# Reading a nanobody's interface with a sulfurtransferase

The surface this nanobody covers is a patch of helices and loops where basic side chains and histidines mingle with small hydrophobic ones. It belongs to a sulfurtransferase from Deltaproteobacteria bacterium RIFOXYD12_FULL_57_12.

Target sequence: MNEWLELAGKRYELNCKGYLIDMSLWDEPLLSWFATQEQIQITSDHRQVIDFLRNYFSEKKGHPVVRMISTAMHEILGPDKGSVKYFHILFPGGIHQAFKVAGLPMQHSCC

Starting nanobody: EVQLVESGGGLVQAGGSLRLSCVASGITFGDDDNAWYRQPPGNERDWVATIVDDETFYADSVKGRFTVSRDNAKNTLYLQMNSLEPEDTATYYCWDDDHEIWGQGTLVTVSS

Predicted structure:
Amino acid sequence: MNEWLELAGKRYELNCKGYLIDMSLWDEPLLSWFATQEQIQITSDHRQVIDFLRNYFSEKKGHPVVRMISTAMHEILGPDKGSVKYFHILFPGGIHQAFKVAGLPMQHSCC
Amino acid sequence: EVQLVESGGGLVQAGGSLRLSCVASGITFGDDDNAWYRQPPGNERDWVATIVDDETFYADSVKGRFTVSRDNAKNTLYLQMNSLEPEDTATYYCWDDDHEIWGQGTLVTVSS
């Protein structure tokens, strides 16, 4: 069963696992709400990874694997931050947490 | 049919050890990115460990106590859990990143 969320007069439909149904509705209020639910303090590094994830999905119509994410982080954030380890510092819940916060569709809908 | 099947969970006293296995069928792990997650009772699923090629990564809460490994000849992912604590109680899930598939989970209960 899908759920819906209202923030500042705008409605967002989420699936039964909390993923955004319509990726085009993702915005700053929703990002802030996701960050609160996931107990993440969003930094500029988070935003750059999120931008990568959203661009990747828009172009490829699929989710990147963690080694692709760390490779992109190396290019975007520099070699000291371009690692699977630093990715998990940013997103302690792993790739699934990052995808949810970035407003990407869930891998294999539960519903 | 593609599936991941975890096994090796059970009840163990604090300080004990368990080894979890995750056997893939219908796919080959190969050089996929693989991971273990866990879902404590009443909580969301948390990342535990990841293996990428031969490199391993761990959540701070398990670092030094847990070891992820993979045996491609047996198409099996392992999680060796030592020095178990009650906070490690959870259902443990195997994940294959490249095929985007979860296992069904194996329950680990650590009693004090």

Every structure and binding effect here, however plausible, is computed rather than measured. Numbering runs sequentially along each chain, without an antibody scheme. Each round mutates the incumbent, the best nanobody so far, and is judged against it.

## Round 1: glutamate in place of Asp98

Asp98, in the binder's CDR3 loop, forms a salt bridge with the target's Arg67. What does a longer acid do?

Prediction: The mutation is expected to enhance affinity and is kept. Glu98 rests against the target's Val65, while the binder's Asp53 and Asp31 engage Arg67, which may more than repay the lost bridge.

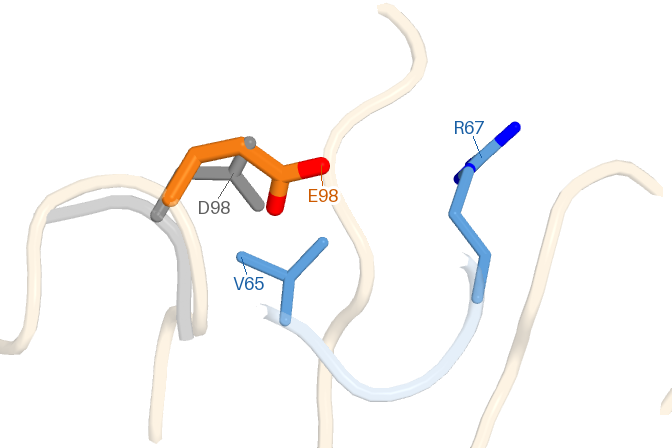
Glutamate in place of Asp98 near the target's Val65 and Arg67, with the old side chain gray, the new one orange and target residues blue. Only one of the repeated predictions is pictured each time, with dashes for its possible hydrogen bonds; the discussion ignores those that don't recur across predictions.

## Round 2: asparagine in place of Trp95, aspartate in place of Glu98

In CDR3, Trp95 lies against the target's Ile95, His96 and Gln107, and Glu98 against Val65. How do two smaller side chains fare?

Prediction: The pair is computed to be favorable and is carried forward. The pose shifts: Asn95 hydrogen-bonds to the target's His96, and Asp98 to Gln107 and His108. Only Asn95 now differs from the start, so shedding the bulky ring probably permits a better fit.

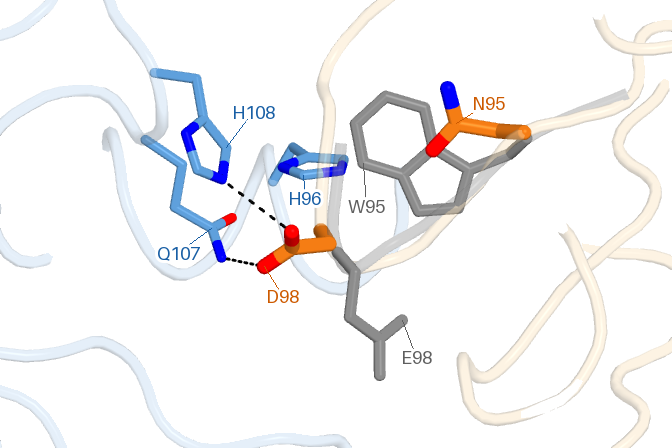
Asparagine in place of Trp95 and aspartate in place of Glu98 near the target's His96, Gln107 and His108, with the old binder laid onto the new pose.

## Round 3: tyrosine in place of His99, methionine in place of Glu100

Further along CDR3, His99 touches the target's His108 and bonds through its backbone to His96. Glu100 hydrogen-bonds to Tyr19 and leans on both it and His96. Does a more hydrophobic pair suit?

Prediction: Predicted affinity is much lower. Tyr99 keeps the old contacts, while Met100 spreads toward the target's Lys17 and Met106 without the Tyr19 bond. Losing the acid may matter, though neither mutation is isolated.

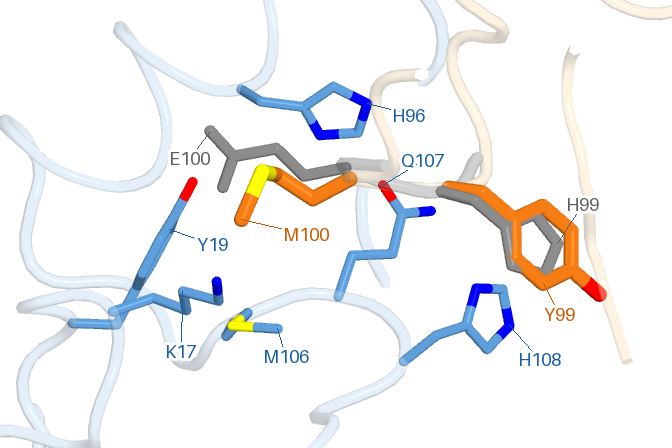
Tyrosine in place of His99 and methionine in place of Glu100 near the target's Tyr19, His96 and His108.

## Round 4: glutamate in place of Asp96

The binder's Asp96, in CDR3, bonds to the target's His96 only through its backbone. Does side-chain length matter?

Prediction: The mutation is predicted to be harmful. The backbone bond survives, and the binder's Asp60 loses touch with the target's Lys85, but the contacts offer no clear explanation.

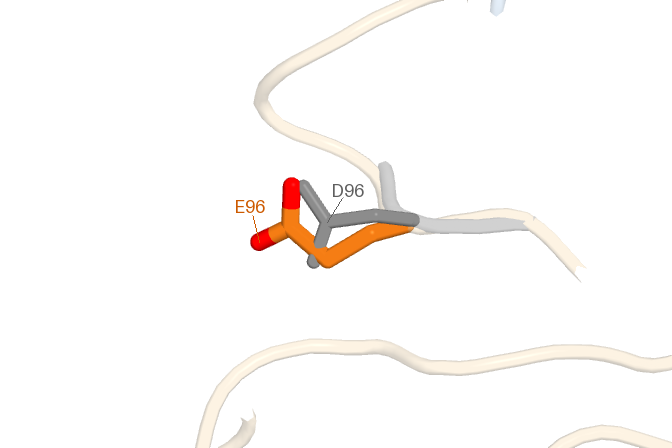
Glutamate in place of Asp96, with no target residue close enough to draw.

## Round 5: tyrosine in place of Asp53, histidine in place of Glu100

Asp53, in CDR2, pairs with the target's Arg67, while Glu100 holds Tyr19 and His96. Can rings stand in for these acids?

Prediction: The pair is expected to reduce affinity sharply. Tyr53 lies against Arg67 without a salt bridge, and His100 turns to the target's Gln107. Either lost charge could be responsible.

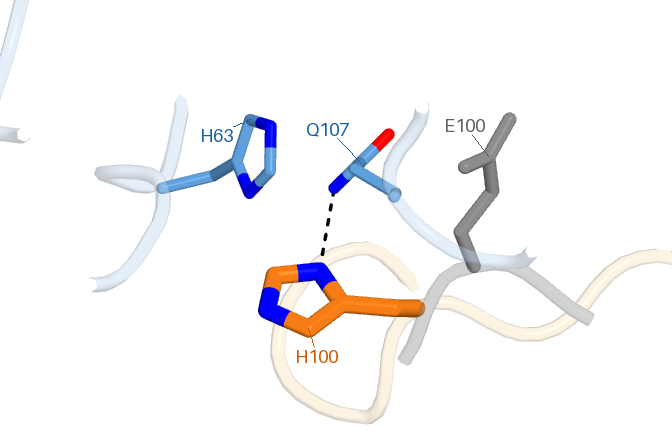
Histidine in place of Glu100 near the target's His63 and Gln107, with the old binder laid onto the new pose.

## Round 6: aspartate in place of Glu55

Glu55, in CDR2, also forms a salt bridge with the target's Arg67. What follows from shortening it?

Prediction: Predicted affinity is higher, and Asp55 joins the incumbent. The bridge persists, perhaps at a lower cost in flexibility with the shorter side chain.

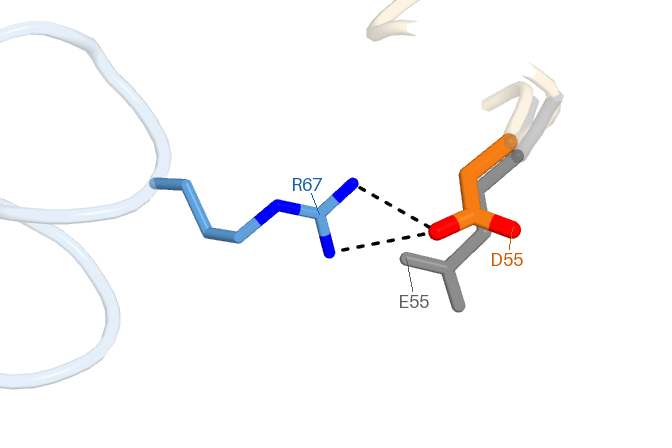
Aspartate in place of Glu55 beside the target's Arg67.

## Round 7: valine in place of Asp97

Asp97, in CDR3, sits against the target's Ile95 and bonds through its backbone to His96. Would a hydrophobic residue suit that neighborhood?

Prediction: Valine is computed to be strongly unfavorable. No reliable binding arrangement emerges, so its contacts cannot be interpreted.

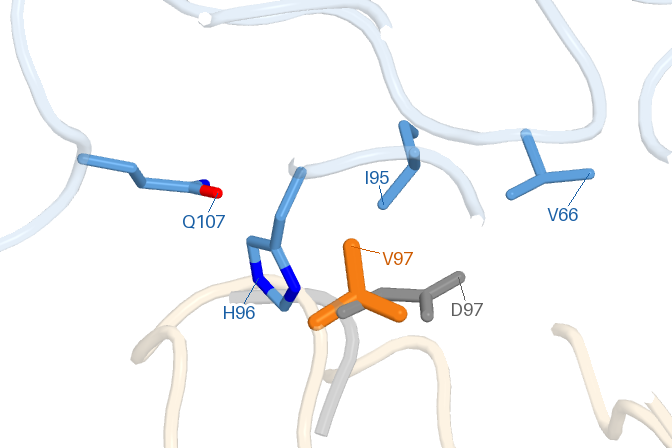
Valine in place of Asp97 near the target's Val66, Ile95 and His96.

## Round 8: glutamine in place of Asp55

Asp55 pairs with the target's Arg67. Can a neutral amide do the same job?

Prediction: The mutation is expected to reduce affinity. Gln55 finds no lasting partner on the target, suggesting that charge holds this contact together.

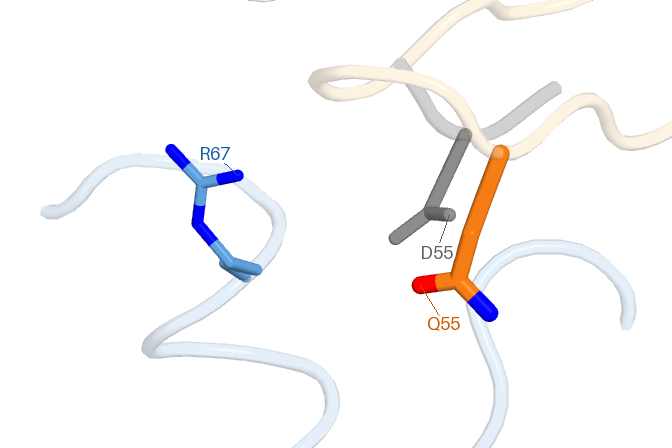
Glutamine in place of Asp55 near the target's Arg67.

## Round 9: valine in place of Tyr58, tyrosine in place of Asp97

Tyr58, in CDR2, only grazes the target's Lys85, while Asp97 meets Ile95 and His96. What if one shrinks and the other grows?

Prediction: Together they are predicted to be harmful. Val58 stays peripheral, while Tyr97 reaches the target's Val66, His88, Ile95 and Gln107. Wider contact may not make up for the acid, though Val58 could share the blame.

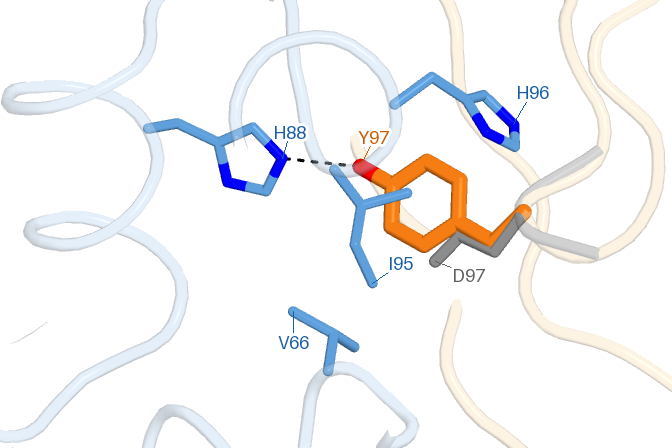
Tyrosine in place of Asp97 near the target's Val66, His88, Ile95 and His96.

## Round 10: arginine in place of His99

The binder's His99 rests against the target's His108. How does a long, positive side chain fare?

Prediction: Arginine is predicted to be harmless, with no clear gain, so the incumbent stays. Arg99 keeps the contact, which apparently does not require a ring.

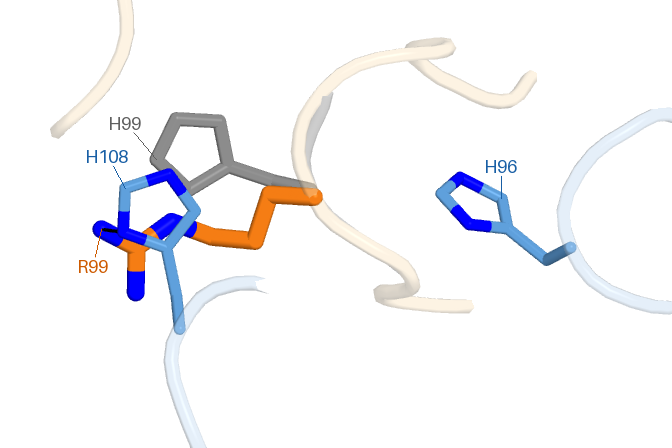
Arginine in place of His99 near the target's His96 and His108.

## Round 11: glutamine in place of Glu100

Glu100 hydrogen-bonds to the target's Tyr19 and touches His96. Is the same shape enough without the charge?

Prediction: Predicted affinity is far lower. Gln100 preserves both contacts, which points to the negative charge itself as the important feature.

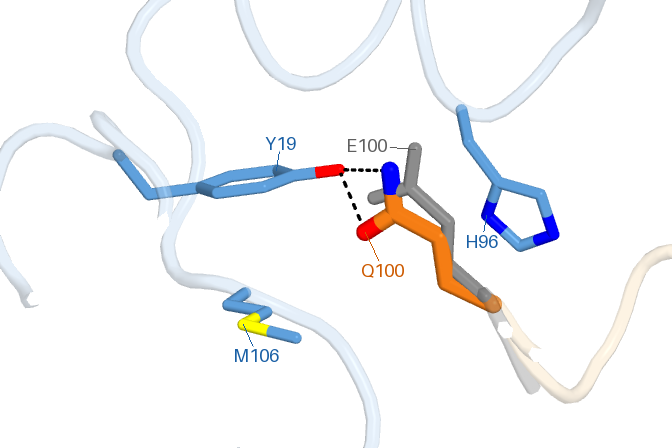
Glutamine in place of Glu100 near the target's Tyr19, His96 and Met106.

## Round 12: glutamine in place of both Asp98 and Glu100

Asp98 hydrogen-bonds to the target's Gln107 and His108, and Glu100 to Tyr19. What happens with amides at both positions?

Prediction: The pair is computed to be highly unfavorable, and its placement is uncertain. Gln100 alone is already costly, so the share of Gln98 is unknown.

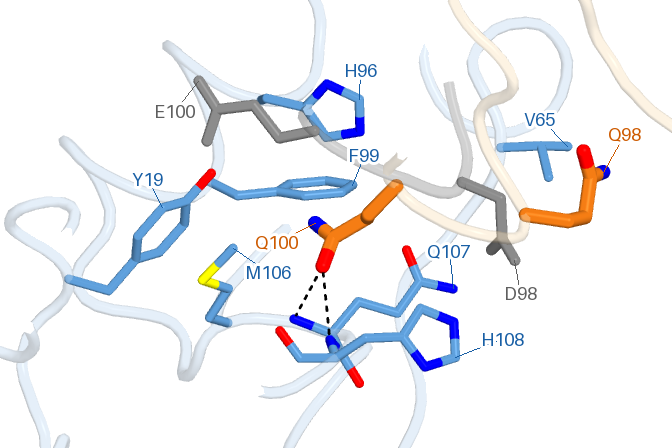
Glutamine in place of Asp98 and Glu100 near the target's Tyr19, His96, Gln107 and His108.

## Round 13: asparagine in place of Asp97

Asp97 contacts the target's Ile95 and His96. Will its closest neutral counterpart serve?

Prediction: Asparagine is expected to reduce affinity greatly. It keeps both contacts, though the binder's Asp98 loses its bond to the target's His108. Taken with valine and tyrosine, this suggests that position 97 needs its charge.

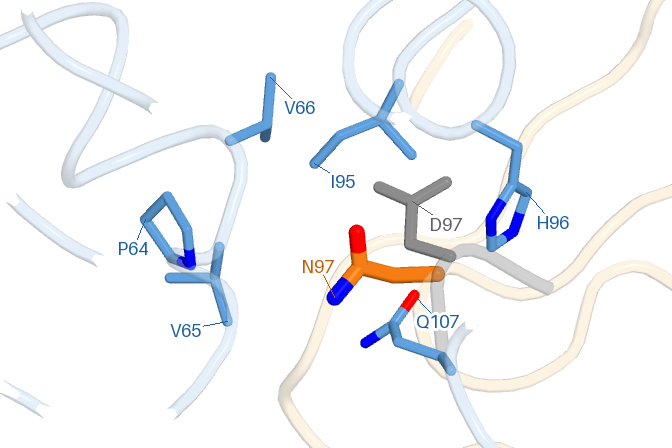
Asparagine in place of Asp97 near the target's Val66, Ile95 and His96.

## Round 14: histidine in place of Thr50

Thr50, in CDR2, just brushes the target's Val84 and His88. What does a larger side chain do here?

Prediction: Histidine is predicted to be very harmful, leaving no dependable model of the complex. Crowding is a possible but unconfirmed cause.

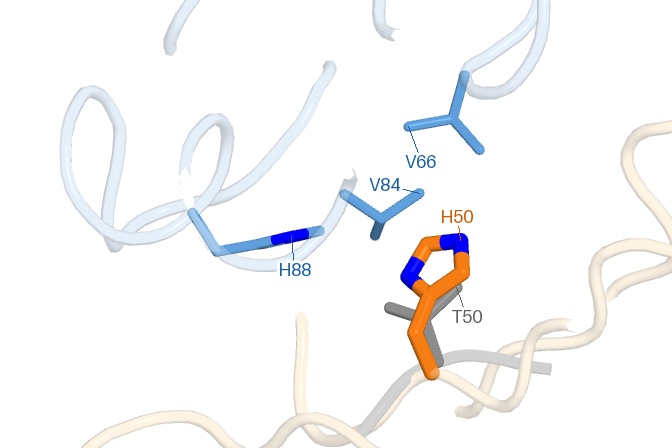
Histidine in place of Thr50 near the target's Val66, Val84 and His88.

## Round 15: threonine in place of Glu100

Glu100 reaches the target's Tyr19 and His96. How does a short hydroxyl-bearing residue compare?

Prediction: Predicted affinity is much lower. Thr100 touches the target's Tyr19 and Met106 and hydrogen-bonds to His96, but like every replacement tried here it lacks a negative charge, the likely problem.

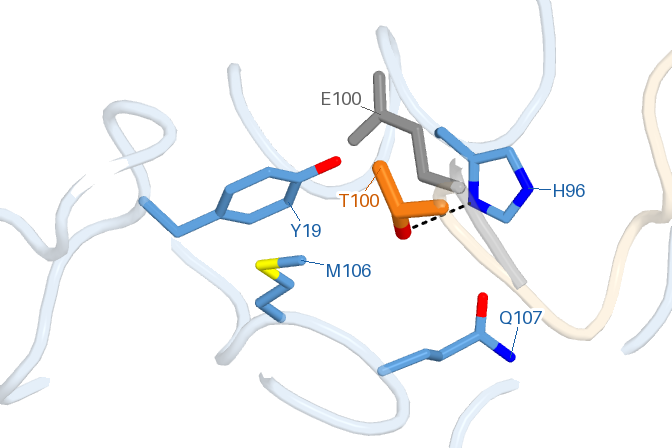
Threonine in place of Glu100 near the target's Tyr19, His96 and Met106.

## Round 16: tyrosine in place of Asn95, threonine in place of Asp97

Asn95 hydrogen-bonds to the target's His96, and Asp97 lies against Ile95. What comes of changing both?

Prediction: The pair is computed to be severely unfavorable, with no trustworthy pose. Restored bulk at 95 and lost charge at 97 are both plausible causes.

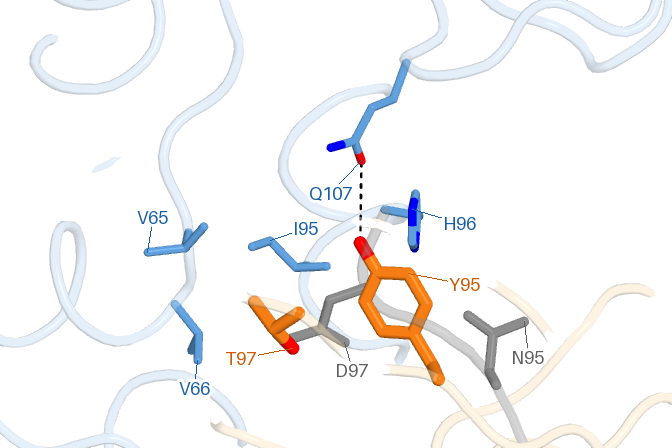
Tyrosine in place of Asn95 and threonine in place of Asp97 near the target's Ile95, His96 and Gln107.

## Round 17: asparagine in place of Phe57, glycine in place of Tyr58

In CDR2, Phe57 covers the target's Val84, and Tyr58 skims Lys85. How does the binder fare without these rings?

Prediction: The pair is expected to reduce affinity substantially. Asn57 still touches Val84 and Gly58 stays peripheral, but the binder's Asp55 and Asp60 lose contact with the target's Arg67 and Lys85, respectively. The rings may support this region, though their roles cannot be separated.

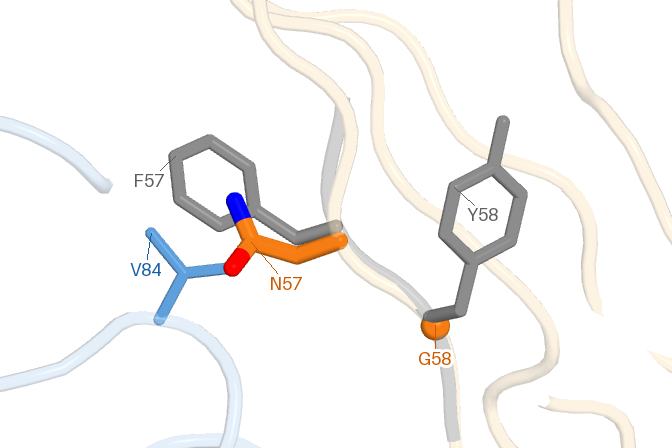
Asparagine in place of Phe57 and glycine in place of Tyr58 near the target's Val84.

## What the target wants

The best design comes from round 6, with asparagine in place of Trp95 and aspartate in place of Glu55. Its predicted affinity is far higher than the starting nanobody's, and its interface is modelled with confidence.

Final nanobody: EVQLVESGGGLVQAGGSLRLSCVASGITFGDDDNAWYRQPPGNERDWVATIVDDDTFYADSVKGRFTVSRDNAKNTLYLQMNSLEPEDTATYYCNDDDHEIWGQGTLVTVSS

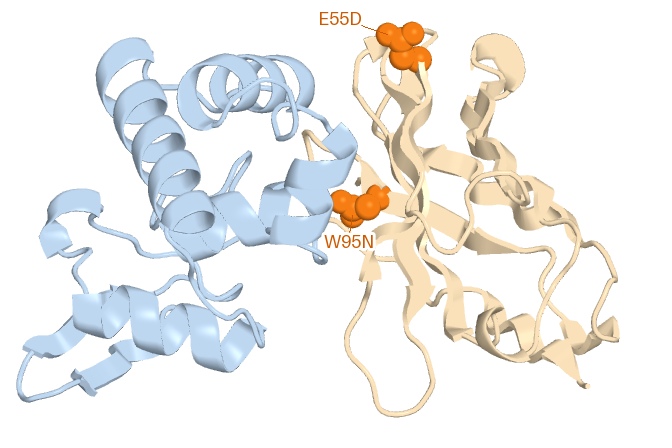
The whole final complex, with the target pale blue, the binder pale orange and side chains that differ from the start as orange spheres.

The predictions favor a compact, acidic CDR3 around the target's His96: small, polar Asn95, short Asp96, Asp97 beside the target's Ile95, Asp98 toward Gln107 and His108, and Glu100 toward Tyr19. The case for charge is clearest at binder positions 97 and 100, while 99 accepts histidine or arginine.

Elsewhere, they favor a short acid at binder position 55 for the target's Arg67, and keeping the aromatic pair Phe57 and Tyr58 near Val84 and Lys85. Framework residues, never mutated here, complete the interface: Tyr37 meets the target's Gly93 and Gly94, Glu44 meets Gln39, Trp47 meets Lys85, His88 and Pro92, and Asp60 pairs with Lys85.

The predictions argue against bulky rings at binder positions 50 and 95, and against neutralizing the acids at 55, 97 or 100, even when the replacement appears to make as many contacts.